Scientist: This site on UPF0102 protein CVT93_04115 mixes greasy side chains with charged groups and exposed backbone, across strands and loops. How does a helical minibinder cover the first without leaving the others short of partners?

The target is: MMQRSDRGETGRIGEREAERFLHKEGLKTLDKNWRAGHREIDLIMEGVDGIHFVEVRTLRVPNIHEPFESITRKKQMLLMSAARAYLASRRLYNEAIFDIVSVVLNGDKAEIQYFPDAFSPDW

The starting binder, our first working design, is: SRRRRNRYAKALLYELFQYIKGVIENSGDSDQIEELEKILKRLEDFLEELEAEEAASGGSSSGEFSEEDVIKFYAEKLAEFREVLSQ

Here is the predicted structure of the unmutated complex.
């Protein structure tokens, strides 16, 4: 049930900002909020170097109790499992690249930081 | 397969750095700001060391800092940050 809190208004703003940023980086959107069972991928983007599976992290300042929950190894493995399922379902053989986009919202401003290829699959 | 170069751990550091900057911008507590600025300086200095090491070793992260070292540093600064906020 964790997925619903990630899709609140703050999360939607963050994903929109991330997608807009990634378009400027030259990536093209293939899917958004793709789901198969318990596996979910925020953004799936096509690049010249492969298919980018993007985790969008959105934090709002100044929430003093903002959970700085890092992307745990378990969550990384779930994302990589979801990516494998996506590729198989589309019969795609592209390189899988796993990105993080950090969006820090402060009033009307969004500070975006892009970390391409932040972790690698074991396959 | 792809080579990791502390990119995930550095993402955590940059995220914390930006978040603390935001907290400072919204704070009206000069003592809190002073403490947070000390944490920011330490984060900034460490990030500069990581970038300098990567440049000196031709983009390889086989130098002084392992991914584990960076994650330990992150955890320390996060804990310090939370302590300042709890005061």
């Amino acid at each position: 049930m964790m997925q619903r809190s990630d899709r609140g208004e703050t999360g939607r703003i963050g994903e929109r900002e991330a997608e807009r940023f990634l378009h400027k980086e030259g990536l093209k959107t293939l899917d958004k909020n793709w789901r198969a069972g318990h596996r979910e991928i925020d953004l799936i983007m096509e690049g010249v170097d492969g298919i980018h599976f993007v985790e969008v992290r959105t934090l709002r300042v100044p929430n003093i109790h903002e959970p700085f929950e890092s992307i745990t190894r378990k969550k990384q493995m779930l994302l990589m499992s979801a990516a494998r399922a996506y590729l198989a379902s589309r019969r795609l053989y592209n390189e899988a690249i796993f990105d993080i986009v950090s969006v820090v919202l402060n009033g009307d401003k969004a500070e975006i930081q892009y970390f391409p290829d932040a972790f690698s699959p074991d396959w | 397969s792809r080579r990791r170069r502390n990119r995930y751990a550095k993402a955590l550091l940059y995220e914390l750095f930006q978040y603390i900057k935001g907290v400072i911008e919204n704070s009206g507590d000069s003592d809190q700001i002073e403490e947070l600025e000390k944490i920011l300086k330490r984060l900034e200095d460490f990030l500069e060391e990581l970038e300098a090491e990567e440049a000196a070793s031709g983009g390889s992260s086989s130098g002084e800092f392992s991914e584990e070292d960076v994650i330990k540093f992150y955890a320390e600064k996060l804990a310090e940050f939370r302590e300042v906020l709890s005061q």

Colleague: The structures and binding outcomes here are all computed, not measured. The binder's helix 1 lies across the target's strands and neighbouring loops, while helix 3 meets target I64 and F68.

Scientist: Judge the R2K+A11M mutant: does binding drop?

Colleague: No, it is predicted to hold steady. Position 2, in the binder's opening loop, has no lasting contact either way. In helix 1, A11 touches target F115, and the longer methionine also reaches R57 and I100, without evident benefit.

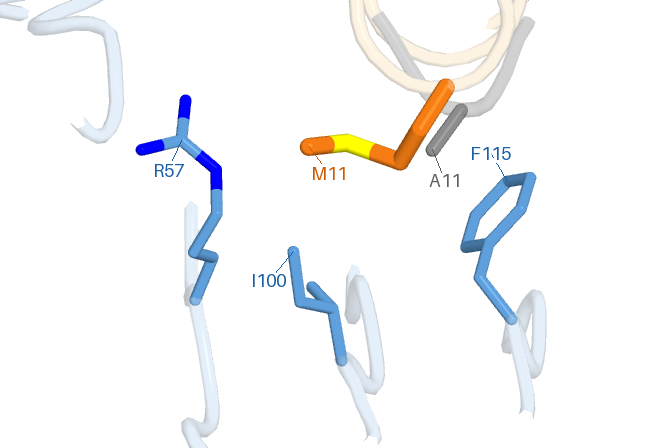
Binder change A11M beside target R57, I100 and F115, with the old side chain gray, the new one orange and target residues blue. Only one of the repeated predictions is pictured each time, with dashes for its possible hydrogen bonds; the text counts only contacts that most of the models share.

Scientist: How does R2Y+E15D look for binding?

Colleague: Poor; predicted binding deteriorates. Position 2 stays uninvolved. Binder E15, in helix 1, forms a salt bridge with target R57, hydrogen-bonds to S102 and rests against L59. Aspartate keeps the polar links but loses L59, so side-chain length may matter.

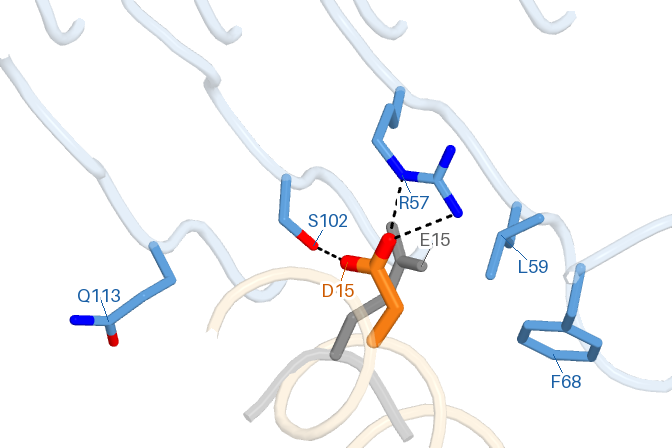
Binder change E15D near target R57, L59 and S102.

Scientist: Does R7K+L85A make a better binder?

Colleague: No, it is no different in the predictions. Binder loop residue 7 trades its salt bridge with target D117 for a hydrogen bond to the P116 backbone. In helix 3, alanine only grazes target I64, which leucine covered. Neither original contact seems essential.

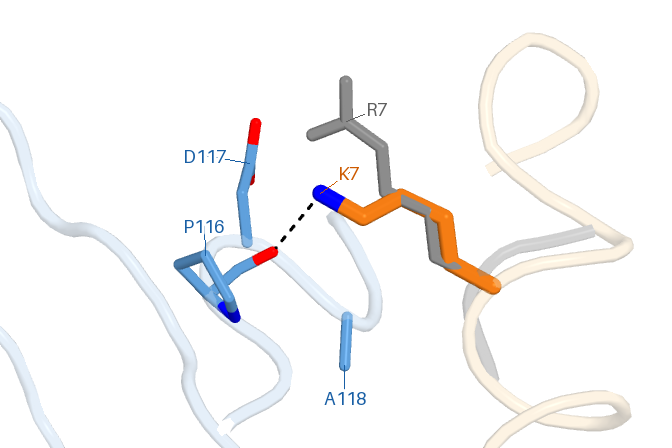
Binder change R7K near target P116, D117 and A118.

Scientist: Compare R2Q+E15K with the working design: which binds more tightly?

Colleague: The working design, by prediction. The mutant has no reliable placement, so its contacts are unknown. Lysine replaces the acid that paired with target R57, and repulsion between positive charges is a plausible cause.

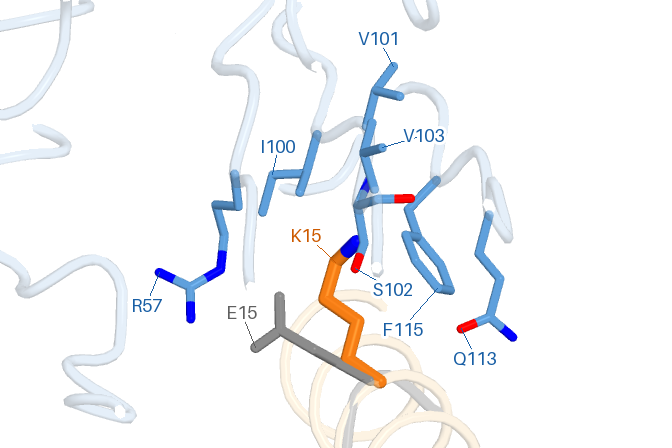
Binder change E15K, laid onto the earlier pose, near target R57, S102 and F115.

Scientist: Is R7H+F81I harmful or helpful?

Colleague: Neither, the predictions suggest. Binder H7 gives up the bridge to target D117. In helix 3, I81 leaves target F68 and just brushes I64. Binder L16, Y19 and L78 also leave F68, but Y19 gains target P62 and L78 gains I64, which may compensate.

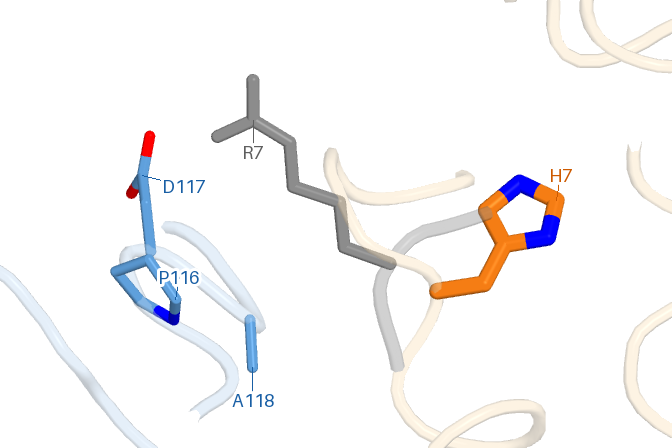
Binder change R7H near target P116, D117 and A118.

Scientist: Does binding drop with E15I+Y74S?

Colleague: Yes, it is expected to drop. Binder I15 sits against target F68 and S102, but a hydrocarbon cannot pair with R57 or hydrogen-bond to S102. In helix 3, S74 loses tyrosine's faint touch on target F68. I suspect the lost polar bonds, though either change could contribute.

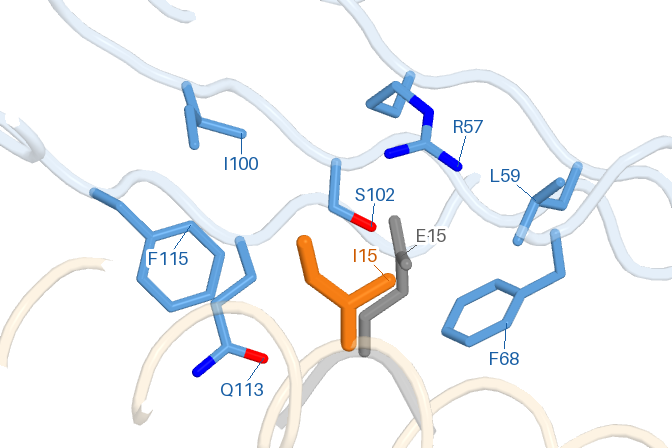
Binder change E15I near target R57, F68 and S102.

Scientist: How does R2Y+R7E look?

Colleague: Unremarkable, with predicted binding unchanged. Binder Y2 finds no partner, and E7 leans on target A118 instead of bridging to D117. Even charge reversal is tolerated here. That tolerance of R2Y also points to E15D as the earlier liability.

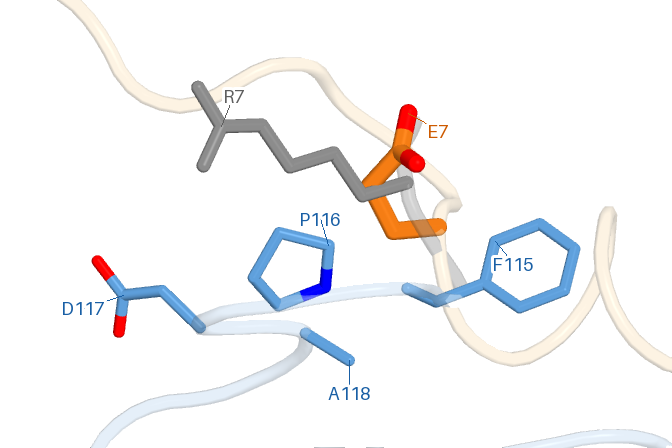
Binder change R7E near target D117 and A118.

Scientist: Does R7H+R82V improve the binder?

Colleague: No, it is predicted to make a worse one. Binder H7 swaps the bridge to target D117 for contact with A118, and V82, in helix 3, loses arginine's light touch on P67 and F68. R7H was tolerated before, and these contacts don't clearly explain the decline.

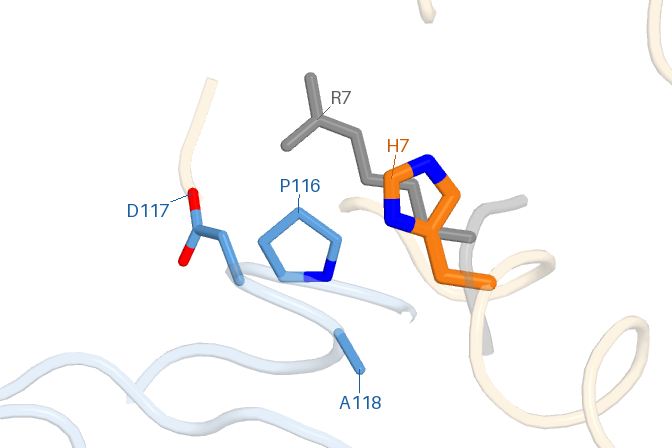
Binder change R7H beside target P116, D117 and A118.

Scientist: Which binds more tightly, R4Q+G22V+R82V or the working design?

Colleague: Neither; they look equivalent in the modelling. Binder loop residue 4 still skims target A118 and S120, and V82 grazes I64. In helix 1, valine fills in against target V61, V104 and N106, where glycine offered little, but binder E25 loses its hydrogen bond to N106. Gains and losses may cancel.

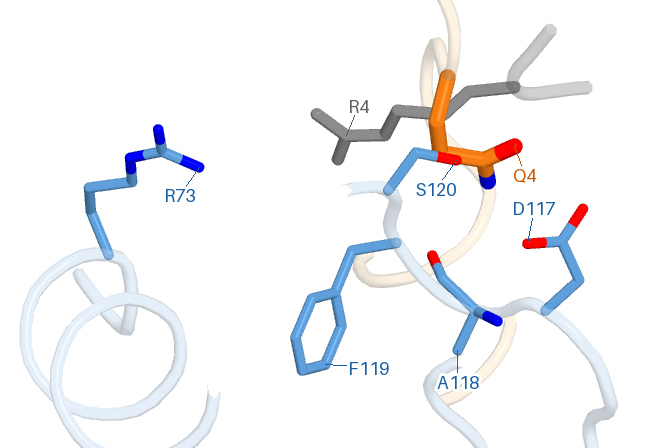
Binder change R4Q near target A118 and S120.

Scientist: Is Y8L+A11M+L85M harmful or helpful?

Colleague: Apparently neither, as computed. Binder Y8, in helix 1, lies against target I71 and I100 and hydrogen-bonds to the I71 backbone; leucine lacks the hydroxyl and hardly reaches them. M11 spreads onto both, perhaps making up the loss, while M85 retains target I64.

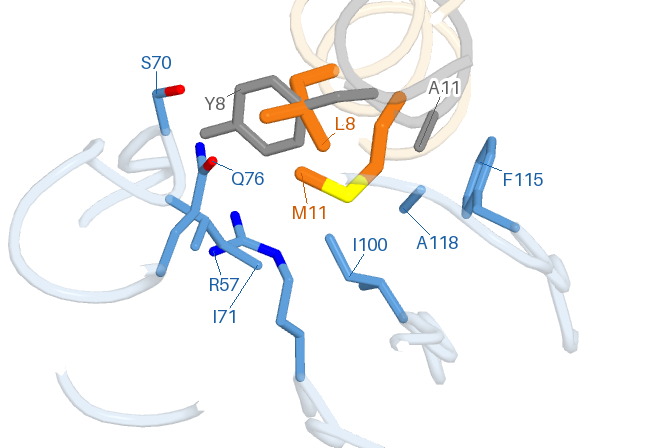
Binder changes Y8L+A11M near target I71, I100 and F115.

Scientist: Judge Q18R+Y74D: does binding drop?

Colleague: Yes, predicted binding falls. In helix 1, residue 18 leaves target V104 for a salt bridge with E111. Binder D74 loses touch with target F68, as does F81. An exposed salt bridge competes with water and may not repay lost packing, but the two changes can't be separated.

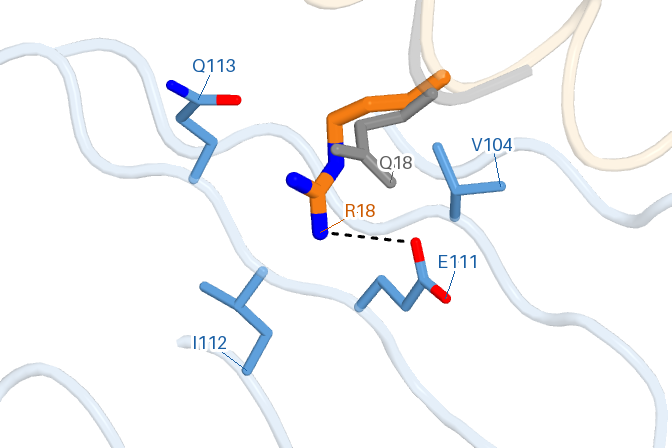
Binder change Q18R near target V104 and E111.

Scientist: How does R4H+E15Y+L78M look?

Colleague: Very poor; predicted binding deteriorates sharply, with no dependable pose. The changes replace binder R4, which skimmed target A118 and S120, L78, which met F68, and E15. A bulky, uncharged ring in place of the partner for target R57 is my main suspect.

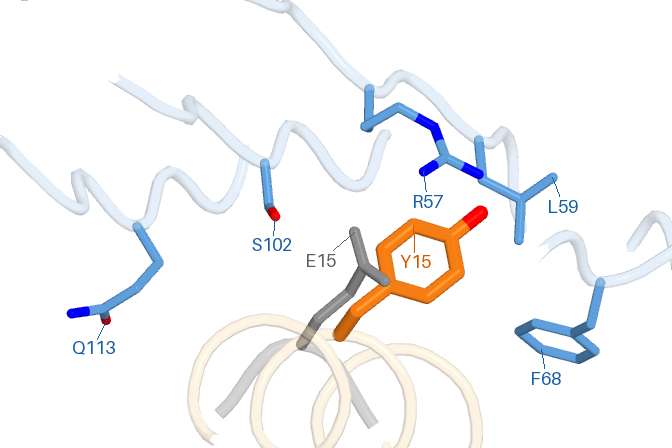
Binder change E15Y near target R57, L59 and S102.

Scientist: Does Q18M+Y19A+E25Y make a better binder?

Colleague: No, a worse one by prediction, and its position on the target is uncertain. Binder Y19, in helix 1, covered target L59, V61, E66 and F68 and hydrogen-bonded to the R60 and N63 backbone. Alanine can do little of that. However, Q18 met target V104 and E25 bonded to N106, so the blame may be shared.

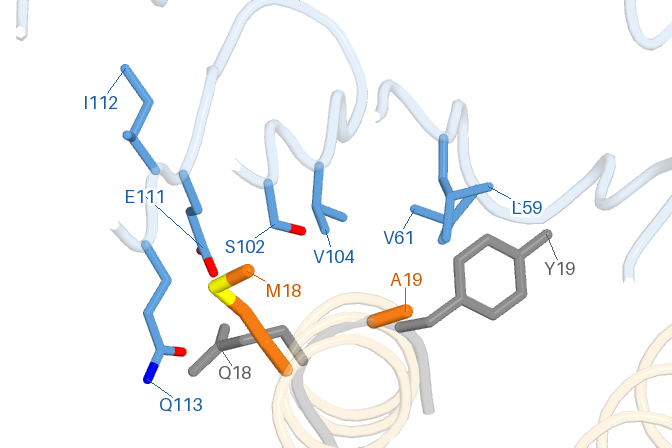
Binder changes Q18M+Y19A near target L59, V61 and V104.

Scientist: Compare E15R+Y74W with the working design: which binds more tightly?

Colleague: The working design, by a wide predicted margin. The mutant finds no convincing pose. Arginine again brings positive charge toward target R57, although tryptophan's added bulk near target F68 could also matter.

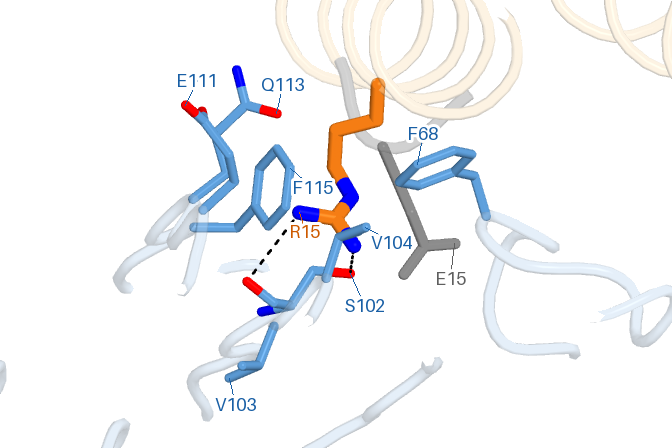
Binder change E15R near target F68, S102 and F115.

Scientist: Is L12N+G22V harmful or helpful?

Colleague: Helpful, the predictions say, and it becomes the working design. In helix 1, L12 met target S70; asparagine adds I71 and hydrogen-bonds to its backbone. The pose shifts: binder Y8 gives up that bond and moves to target Q76, K10 reaches F115, and V22 nestles against V61, P62 and I64. G22V brought no gain in its earlier combination, so N12 or the pairing may be responsible.

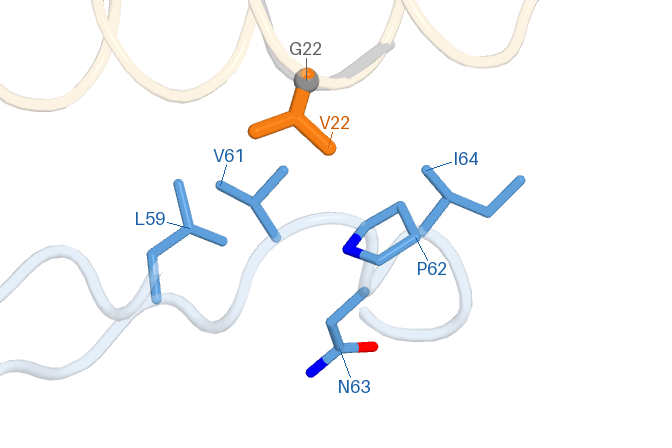
Binder change G22V near target V61, P62 and I64, with the old binder laid onto the new pose.

Scientist: Does binding drop with Q18F+V23Y?

Colleague: Yes, steeply in the predictions. Binder F18 leaves target V104 for E111 and Q113, polar neighbours for a greasy ring. Further along helix 1, Y23 reaches target I64, where valine made no lasting contact. The binder shifts, taking K10 off target F115 and A11 off I100, so the new bulk may disturb its seating.

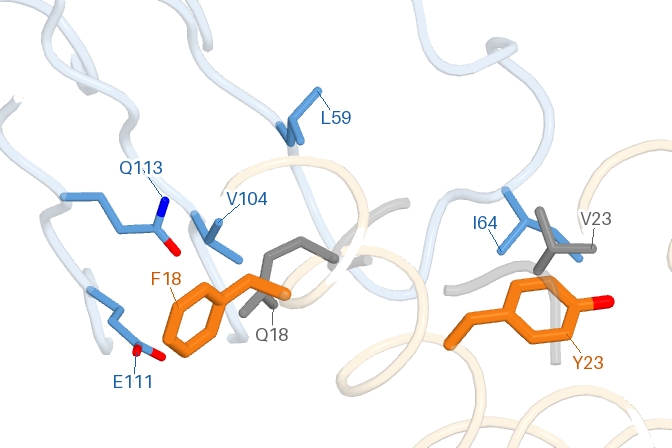
Binder changes Q18F+V23Y near target I64, V104, E111 and Q113.

Scientist: How does K10V+A11M look?

Colleague: Very poor; computed binding is much weaker. In helix 1, short valine loses lysine's contact with target F115, while M11 meets I100 and F115 as alanine did. The pose moves, and binder Y19 loses a hydrogen bond to the target's E66 backbone. A11M was tolerated before, so K10V may be the cause, or methionine may suit this pose less well.

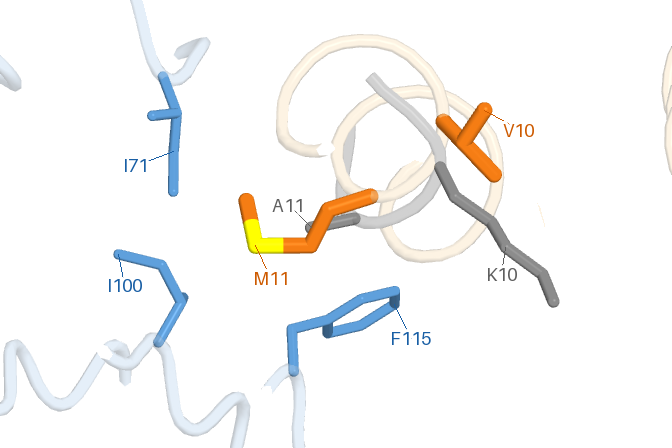
Binder changes K10V+A11M near target I71, I100 and F115.

Scientist: Does Y8M+A11I+V23Y make a better binder?

Colleague: Yes, it is predicted to, and it becomes the working design. Where Y8 lay on polar target Q76, flexible methionine settles among hydrophobic I71, I100 and F119. Binder I11 keeps target F115 and exchanges I100 for A118, while Y23 only brushes V61. As the pose shifts, binder N12 loses its bond to target I71 and K10 leaves F115, but N6 hydrogen-bonds to Q76 and the R5 backbone to that of S120. Better hydrophobic fit is a plausible explanation, though no change is isolated.

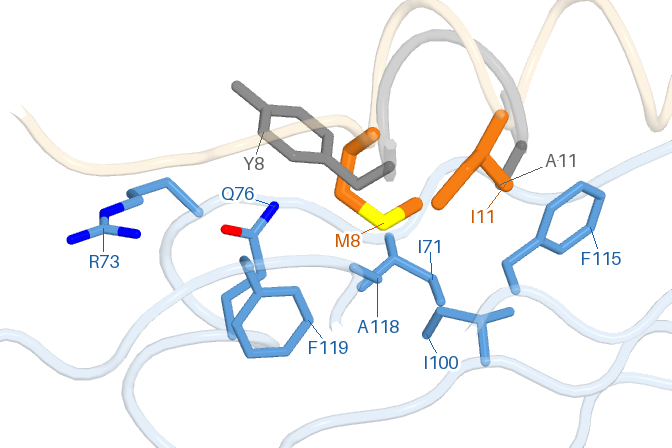
Binder changes Y8M+A11I near target I71, I100, F115, A118 and F119.

Scientist: Which design is best overall?

Colleague: That one, carrying Y8M+A11I+L12N+G22V+V23Y. It is predicted to bind far better than the start, with a confidently modelled interface.

Its sequence is: SRRRRNRMAKINLYELFQYIKVYIENSGDSDQIEELEKILKRLEDFLEELEAEEAASGGSSSGEFSEEDVIKFYAEKLAEFREVLSQ

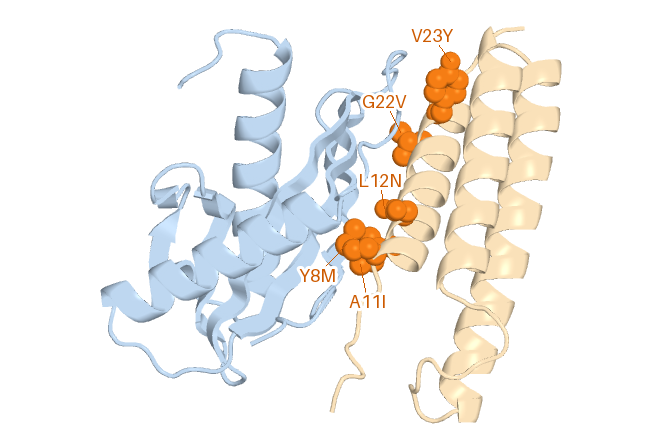
The whole final complex, with the target pale blue, the binder pale orange and side chains that differ from the start as orange spheres.

Scientist: So what does this target want from a binder?

Colleague: The predictions favor glutamate at binder position 15, pairing with target R57 and hydrogen-bonding to S102. Every mutant replacing it fares worse, though each carries other changes too. Around it they favor hydrophobic side chains: methionine at 8 against target I71, I100 and F119, isoleucine at 11 against F115 and A118, and valine at 22 against V61, V104 and N106. Tyrosine at 19 both covers target L59, V61 and P67 and bonds to the N63 backbone.

At the edges, the binder's opening loop pairs with target backbone, N26 bonds to target N106, L78 and F81 cover target P67, and R82 bridges to target E66. Binder positions 2, 7 and 85 look fairly forgiving.

Above all, the predictions argue against shortening E15 or removing or reversing its charge. More tentatively, they discourage shrinking Y19, replacing Q18 or Y74, and putting valine at 10. An added contact alone does not promise better predicted binding, since the whole helix can shift to accommodate it.